The target is the bacterial 16S rRNA (guanine(966)-N(2))-methyltransferase RsmD.

Target sequence: MRVIAGTARGRPLTVPPGRDVRPTSDKVREAMFSSLGDVVAGAHVLDLFAGSGALGIEALSRGARHAVLVERSPRAVAAIRQNLARTGLAERARVVTLDAARFCRRPGGHFGLVLADPPYAEPLATVYALLGMLHDAGALAPGATVVVERDRRDAGPQPPPFLAPRRERTYGDTLLRYLQLREEAPD

Starting minibinder: MTKEEIEKKFDKIKEKVNAFQNMKNLLKIDKKIKKHFGEEIYEKIFKLEPLVMNYSIDYEDLSIEQKKEKLEEMEELNKYMVKVMKFLKKNK

Predicted complex (target, then binder):
């Protein structure tokens, strides 16, 4: 696994050992960030299920202003910190050692880009509930983009009403769902 | 100072930081700030954003004295954010 583009292009990324976590492939990450385009530059990014930090680190390498990487596993957190040091991006990142639900109760940040690559055991309905907590806490910037990664055979329920579906793409067994925060109607 | 008073002051700073972060093309905005105010003021703005974020993340682990100390640091830096935001609104 490696950083694909940007200032840290080609730097290797350590993947923490884990039987319940399948890291996003280089091809899927390349396709995701190609589709995101200029959403990434200058963005405040949330990597809600960070794992190795590959998604958040790729965003930083491509010019994201800041990334919050949420991960509960101490071994995965150690890998994230090593990867941030190796890429020279640690000063633009905050690693948060919490489960995603605890983070979403009092989120630190105001995010224009949210990346959600949950473990397969995590129900999609739970992921949408966490996005609802972020929304209720005011942590989603106007026009925020949300990317949800799933197994293509497990598309799950419809996104919550505050998120407009914009795009879906399939790469092998991986489904990428691109959602955007709806503009609030005037009072 | 009570917890509630600290949080009211923090929320005002957070709202200012959020408004700054909602501006489009932040890389172009960074260039304008550096050109008009210089690198030192830019660094203060860049320092304020993570302080605000980390305060929210660390909130449950901070004593009231630690919250006061962090608020004072954020208030000092927010003086520069106020000046920068005023400039950016006038010079779209």
């Amino acid at each position: 696994m490696r950083v694909i583009a940007g200032t840290a292009r080609g730097r290797p990324l350590t993947v923490p050992p884990g039987r319940d976590v399948r890291p996003t492939s280089d091809k899927v990450r390349e396709a995701m960030f190609s589709s995101l385009g200029d959403v990434v530059a200058g963005a405040h990014v949330l990597d809600l299920f960070a794992g190795s930090g590959a998604l958040g680190i790729e965003a930083l390498s491509r010019g994201a202003r800041h990334a919050v990487l949420v991960e509960r596993s101490p071994r995965a957190v150690a890998a994230i910190r090593q990867n941030l040091a190796r890429t020279g991006l640690a000063e633009r990142a905050r690693v948060v050692t919490l489960d995603a639900a605890r983070f979403c109760r009092r989120p630190g940040g105001h995010f224009g880009l949210v990346l959600a690559d949950p473990p397969y055991a995590e129900p999609l309905a739970t992921v949408y509930a966490l996005l609802g907590m972020l929304h209720d806490a005011g942590a989603l910037a106007p026009g925020a983009t949300v990317v949800v990664e799933r197994d293509r055979r497990d598309a799950g329920p419809q996104p919550p009403p505050f998120l407009a579906p914009r795009r879906e793409r399939t790469y092998g067994d991986t489904l990428l769902r691109y959602l955007q925060l709806r503009e609030e109607a005037p009072d | 100072m009570t917890k509630e008073e600290i949080e009211k002051k923090f929320d005002k700073i957070k709202e200012k930081v959020n408004a700054f972060q909602n501006m489009k093309n932040l890389l172009k905005i960074d260039k304008k700030i550096k050109k008009h105010f210089g690198e030192e003021i830019y660094e203060k703005i860049f320092k304020l954003e993570p302080l605000v974020m980390n305060y929210s993340i660390d909130y449950e682990d901070l004593s009231i004295e630690q919250k006061k100390e962090k608020l004072e640091e954020m208030e000092e830096l927010n003086k520069y954010m106020v000046k920068v935001m005023k400039f950016l609104k006038k010079n779209k």

All structures and binding effects here are computed, and none has been tested by experiment.

## Variant 1: E49->Y

The predicted interaction between the target and the E49->Y variant suffers badly. In the starting design, E49 on helix 3 forms a salt bridge with target R65. Tyrosine cannot supply that negative charge, which may be why the variant finds no reliable binding position. The starting design remains the working design.

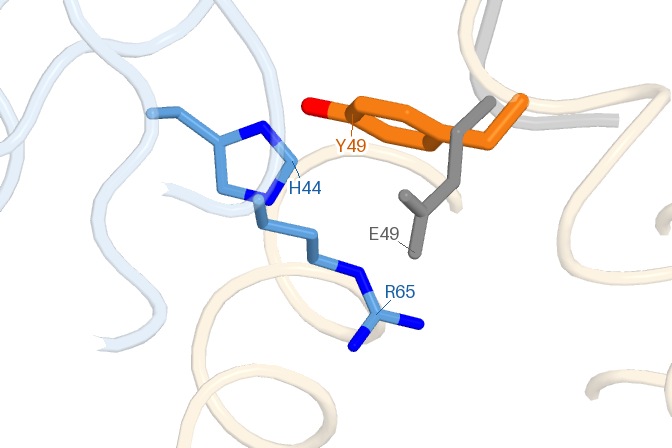
E49->Y overlaid on the earlier pose near target H44 and R65, with the old side chain gray, the new one orange and target residues blue. The close-ups each come from a single predicted structure, whose polar contacts are dashed; some don't hold up in repeat predictions, and the text doesn't count them.

## Variant 2: E7->K, L26->E, Y55->P

Predicted affinity with E7->K, L26->E and Y55->P declines sharply from the working design, and the placement becomes uncertain. On helix 1, E7 pairs with target R106 and L26 rests against target R65. Lysine could repel R106, while proline at the non-contacting position 55 could distort helix 3. The effects cannot be separated.

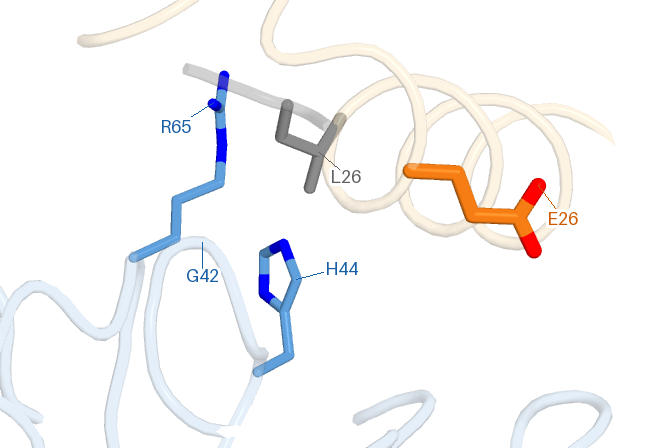
L26->E overlaid on the earlier pose near target G42, H44 and R65.

## Variant 3: Q21->N, E49->F

Together, Q21->N and E49->F are predicted to be strongly affinity-reducing. No dependable complex emerges. Asparagine shortens the helix 1 side chain that touches target H44, and phenylalanine, like tyrosine earlier, removes the charge facing target R65.

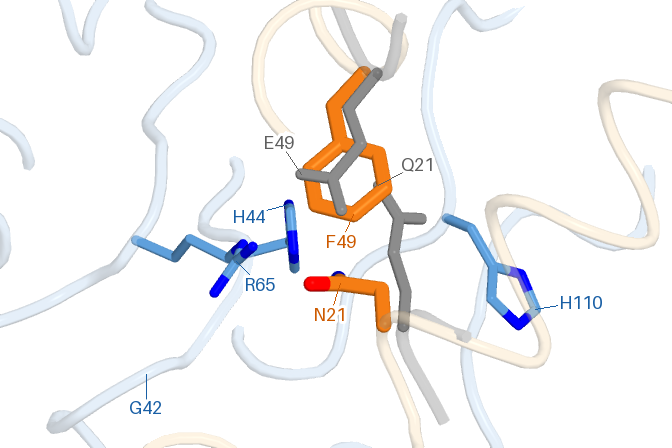
Q21->N and E49->F overlaid on the earlier pose near target G42, H44, R65 and H110.

## Variant 4: L26->K

The modeled interaction between the target and the L26->K variant benefits greatly. Leucine leans on target R65, whereas lysine lies against target G42. A polar side chain may suit this spot better, but the small contact change does not explain so large a gain. This becomes the working design.

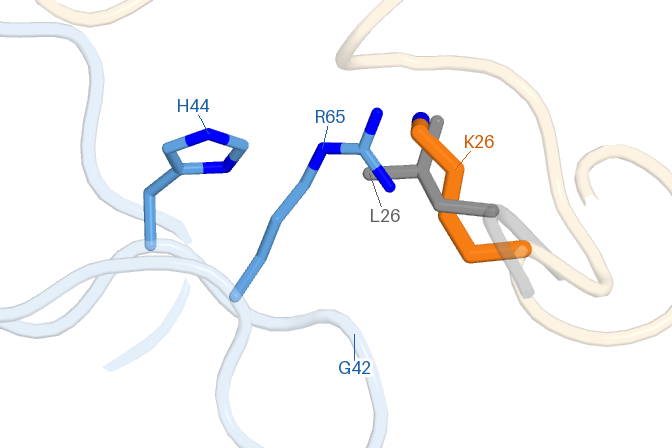
L26->K beside target G42, H44 and R65.

## Variant 5: E49->Y, P50->F, E76->K

Expected affinity with E49->Y, P50->F and E76->K improves on the working design. Position 49 gives up its salt bridge to target R65 and a hydrogen bond to target H44. The tyrosine instead packs against H44 and hydrogen-bonds to the backbone of target H110. F50 settles against target H66, which proline only grazes, and position 76 on helix 4 has no stable contact either way.

Elsewhere, binder E7 regains its pairing with target R106 and binder K14 bonds to the backbone of target A137, while binder Q21, F46 and E60 lose packing. Since E49->Y alone is damaging in the starting design, tyrosine apparently depends on its context, perhaps the neighboring F50. All three substitutions are carried forward.

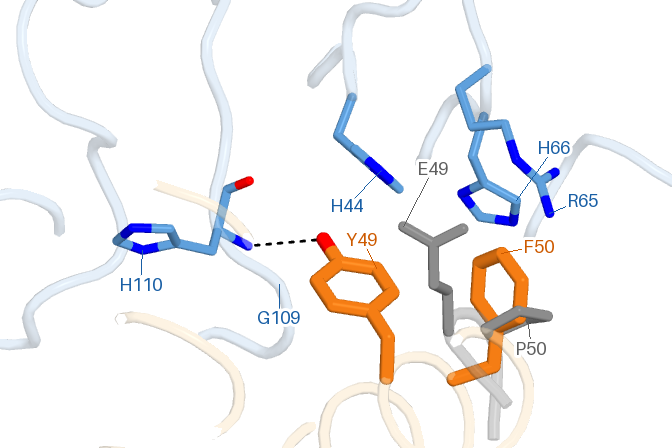
E49->Y and P50->F near target H44, R65, H66 and H110.

## Variant 6: N22->D, Y49->I, Y55->Q

The combination of N22->D, Y49->I and Y55->Q is computed to be strongly affinity-reducing, and its docking is unresolved. Binder N22 hydrogen-bonds to target H110 and touches target P142, and aspartate puts a charge there. Isoleucine lacks the ring and hydroxyl that Y49 offers target H44 and H110. Y55 only brushes target R106, so the other substitutions are likelier causes.

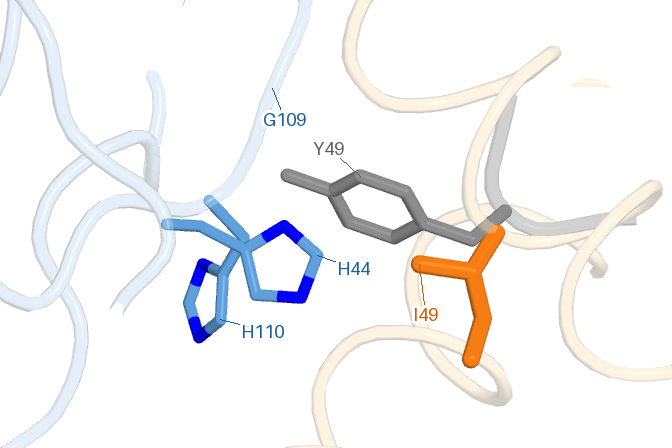
Y49->I overlaid on the earlier pose near target H44, G109 and H110.

## Variant 7: N22->K, Y59->N

The predicted interaction with the target suffers heavily in the N22->K, Y59->N variant. K22 still touches target P142 but loses the hydrogen bond to target H110, suggesting that a short polar group fits better. N59 stays against target R106, with less surface to offer than tyrosine. Binder K14 also loses its bond to target A137, and new packing around target H44 and H110 does not compensate.

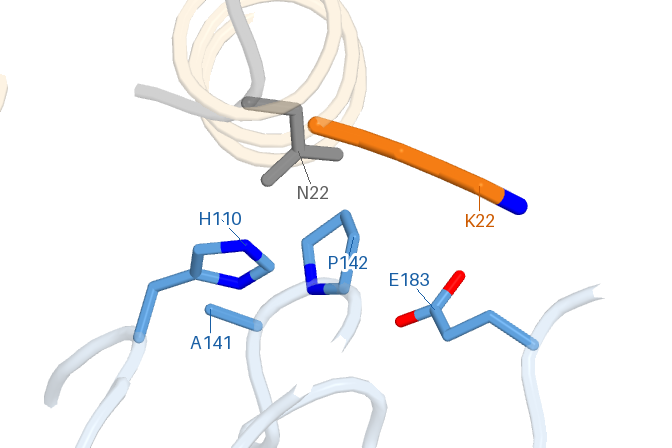
N22->K near target H110, A141, P142 and E183.

## Variant 8: D58->N

Predicted affinity with D58->N falls far below that of the working design. D58 on helix 3 forms a salt bridge with R94 on a target strand. Asparagine is nearly the same size but neutral, and the binder no longer has a credible placement. The charge itself therefore seems to matter.

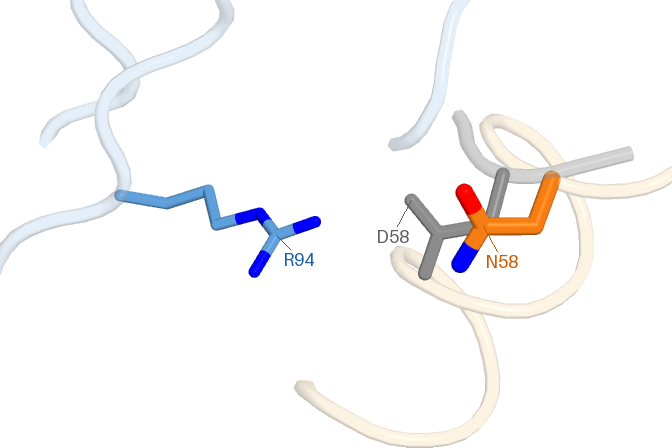
D58->N beside target R94.

## Variant 9: E7->H

E7->H is predicted to be strongly affinity-reducing. Histidine, shorter and mostly uncharged, makes no lasting target contact in place of the salt bridge to target R106. Binder K14 and Y49 also lose their hydrogen bonds to the target backbone, so E7 may help seat the wider interface.

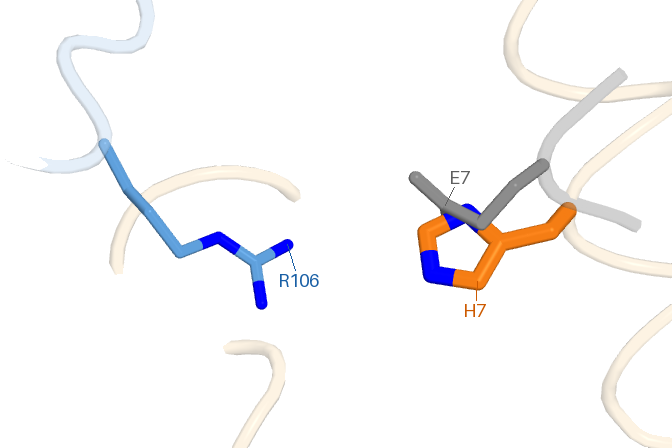
E7->H beside target R106.

## Variant 10: N22->T, M23->A

The modeled interaction between the target and the N22->T, M23->A variant is essentially unaffected. Threonine, also small and polar, keeps both the hydrogen bond to target H110 and the packing against target P142. Neither residue at position 23 holds a target contact. The working design stays as it is.

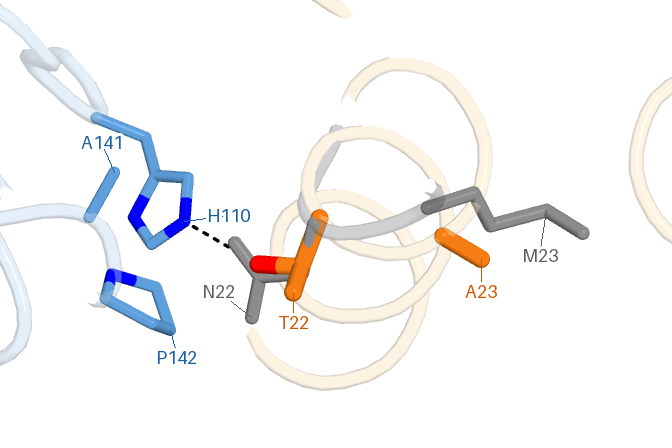
N22->T and M23->A near target H110, A141 and P142.

## Variant 11: E7->W, N22->L, N54->Q

Expected affinity with E7->W, N22->L and N54->Q drops steeply from the working design, leaving no trustworthy pose. Tryptophan cannot form a salt bridge with target R106, and leucine's side chain cannot hydrogen-bond to target H110. Glutamine lengthens the helix 3 side chain that bonds to target R94. Any of these could contribute.

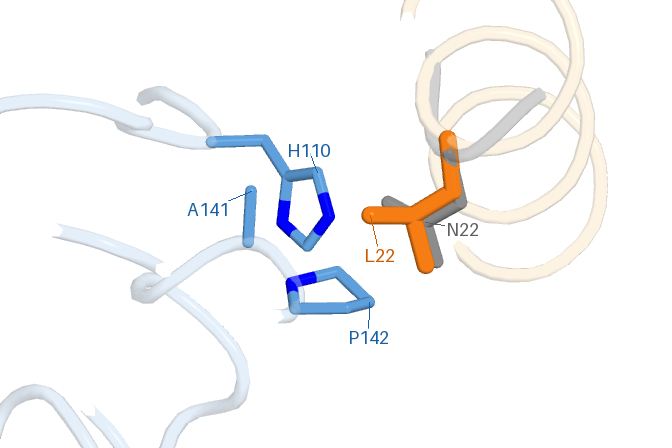
N22->L overlaid on the earlier pose near target H110, A141 and P142.

## Variant 12: F46->L

F46->L is computed to be strongly affinity-reducing. F46 on helix 3 lies against target R65, which leucine hardly reaches. Binder F20 and K26 now touch that arginine, but the polar links from binder E7, K14 and Y49 disappear. Position 46 seems to need a firm interaction with R65, which an aromatic face can provide.

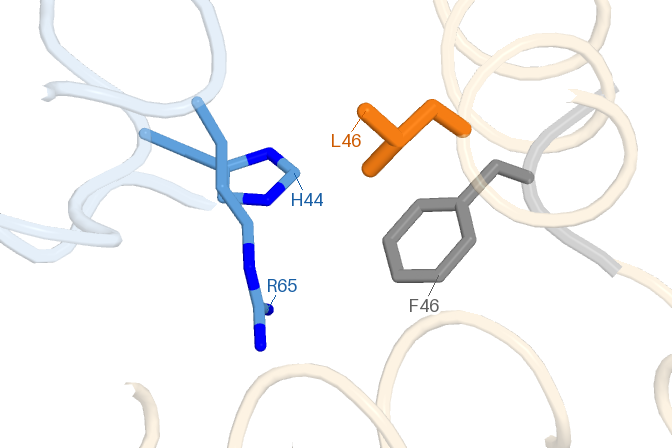
F46->L near target H44 and R65.

## Variant 13: K14->A, Y49->E, I57->F

The predicted interaction suffers severely in the K14->A, Y49->E, I57->F variant, whose binding position is undetermined. Alanine removes the side chain that reaches the backbone of target A137, and glutamate removes the ring against target H44. I57 nestles among target R94, V96, F103 and G108, where phenylalanine may be too bulky, though it is not tried alone.

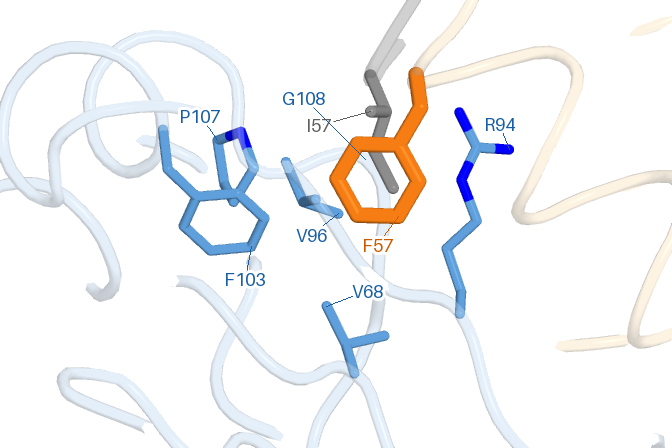
I57->F among target V68, R94, V96, F103 and G108.

## Variant 14: Q21->G, M53->A, E60->D

Modeled affinity with Q21->G, M53->A and E60->D declines sharply from the working design. M53 spreads across target H66, V68, R94, G108 and G109, whereas alanine reaches only G108, probably leaving a gap. Glycine gives up Q21's hydrogen bond to target H44 and may loosen helix 1, where E7 and K14 lose their partners. Position 60 is marginal before and after.

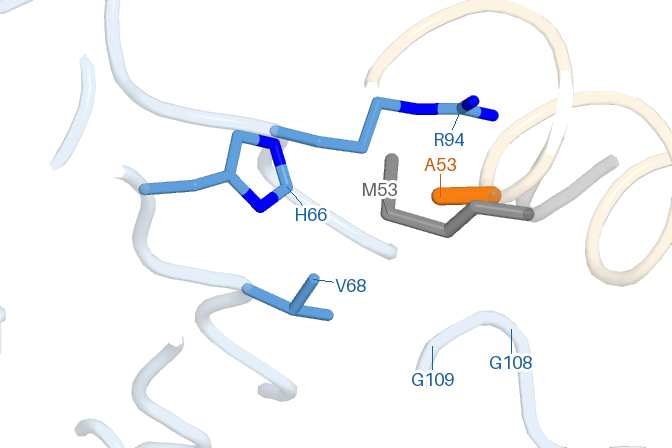
M53->A among target H66, V68, R94, G108 and G109.

## Variant 15: E7->D, Q21->N

Together, E7->D and Q21->N are expected to be strongly affinity-reducing. Both keep their chemistry but become shorter. D7 loses the salt bridge to target R106, and N21 touches target H44 without hydrogen-bonding to it. Binder K14 and Y49 lose their bonds to the target backbone too. Reach appears to matter as well as charge.

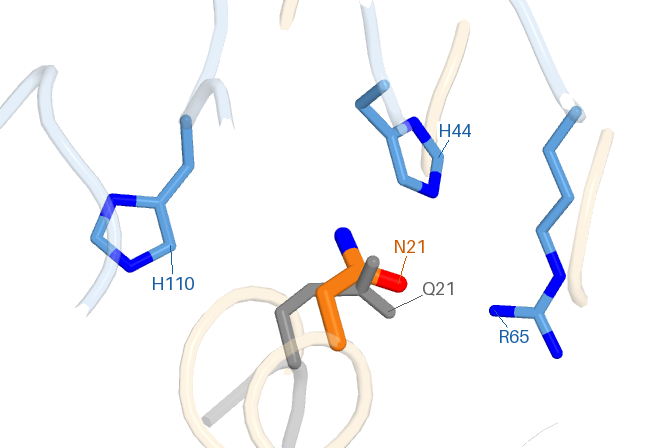
Q21->N near target H44, R65 and H110.

## Variant 16: N22->T, F46->D

The predicted interaction between the target and the N22->T, F46->D variant benefits. T22 preserves the contacts with target H110 and P142. D46 replaces packing against target R65 with a salt bridge, restoring the kind of partner that binder E49 originally provides. Binder N18 gains a hydrogen bond to the backbone of target G138, while Y49 and F50 add packing on target H110 and H44, respectively.

N22->T is about neutral alongside M23->A, so D46 is the likelier source of the gain, although it is not isolated. Both substitutions enter the working design.

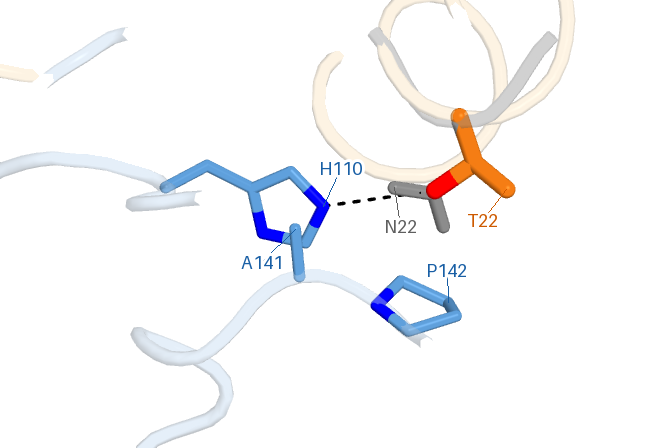
N22->T near target H110, A141 and P142.

## Variant 17: N18->D, D58->S

Computed affinity with N18->D and D58->S falls far short of the working design. D18 still rests on target H110 but loses the hydrogen bonds to it and to the backbone of target G138, perhaps because aspartate lacks asparagine's donor group. S58 only skims target R94. As with D58->N, removing this acid accompanies a large loss.

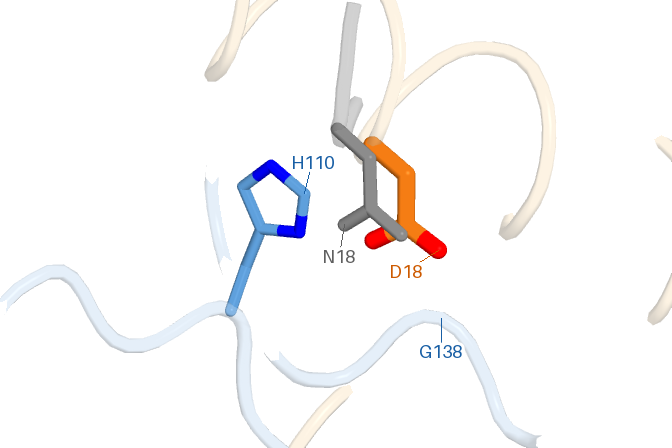
N18->D near target H110 and G138.

## Variant 18: E7->L, D46->P

The pairing of E7->L and D46->P is predicted to be strongly affinity-reducing. L7 loses touch with target R106 and P46 scarcely meets target R65, so both salt bridges go. Binder T22 also loses its hydrogen bond to target H110. Proline may additionally disturb helix 3.

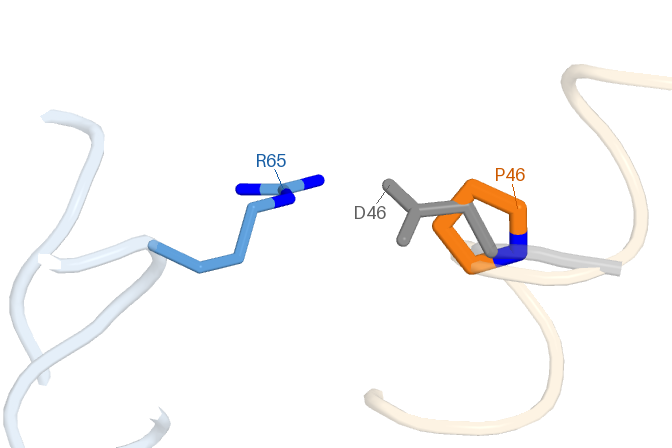
D46->P beside target R65.

## Final design

Variant 16 is the best overall, carrying N22->T, L26->K, F46->D, E49->Y, P50->F and E76->K. Its predicted binding is far better than that of the starting design, and its interface is modeled with confidence.

Final sequence: MTKEEIEKKFDKIKEKVNAFQTMKNKLKIDKKIKKHFGEEIYEKIDKLYFLVMNYSIDYEDLSIEQKKEKLEEMEKLNKYMVKVMKFLKKNK

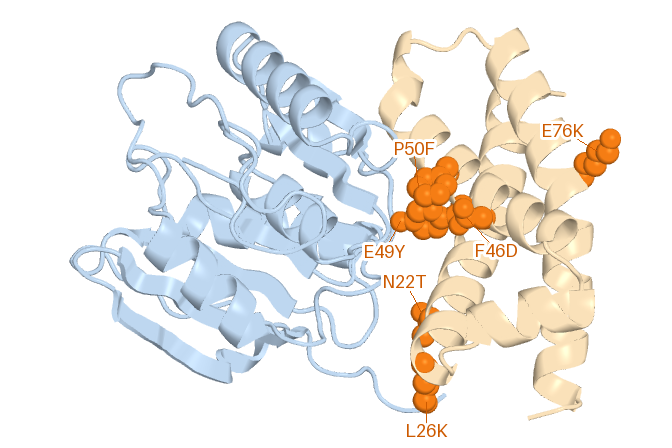
The final complex, with the target pale blue, the binder pale orange and side chains that differ from the start as orange spheres.

## What the target favors

The predictions favor acidic binder residues facing the target's arginines: E7 for R106, D46 for R65 and D58 for R94. Single substitutions directly support the acids at 7 and 58, and position 7 seems to need glutamate's length. At 46, phenylalanine is workable and leucine is not favored.

Helix 3 supplies most of the packing. The models favor aromatic Y49 and F50 together against target H44, H66 and H110, a long flexible M53 over target V68 and G108, and a branched I57 against target V96 and F103. Binder N54 hydrogen-bonds to target R94, and Y59 rests on target R106.

Helix 1 adds polar contacts, with K14 and N18 bonding to the target backbone at A137 and G138. Position 22 favors a small neutral residue, asparagine or threonine, that can bond to target H110. Lysine is preferred to leucine at 26, although the final contacts do not show why.

The predictions argue against neutralizing the acids or leaving target R65 without a firm partner. Variants that shorten Q21, shrink M53, enlarge I57 or add proline to helix 3 also fare poorly, but that evidence comes only from combined substitutions.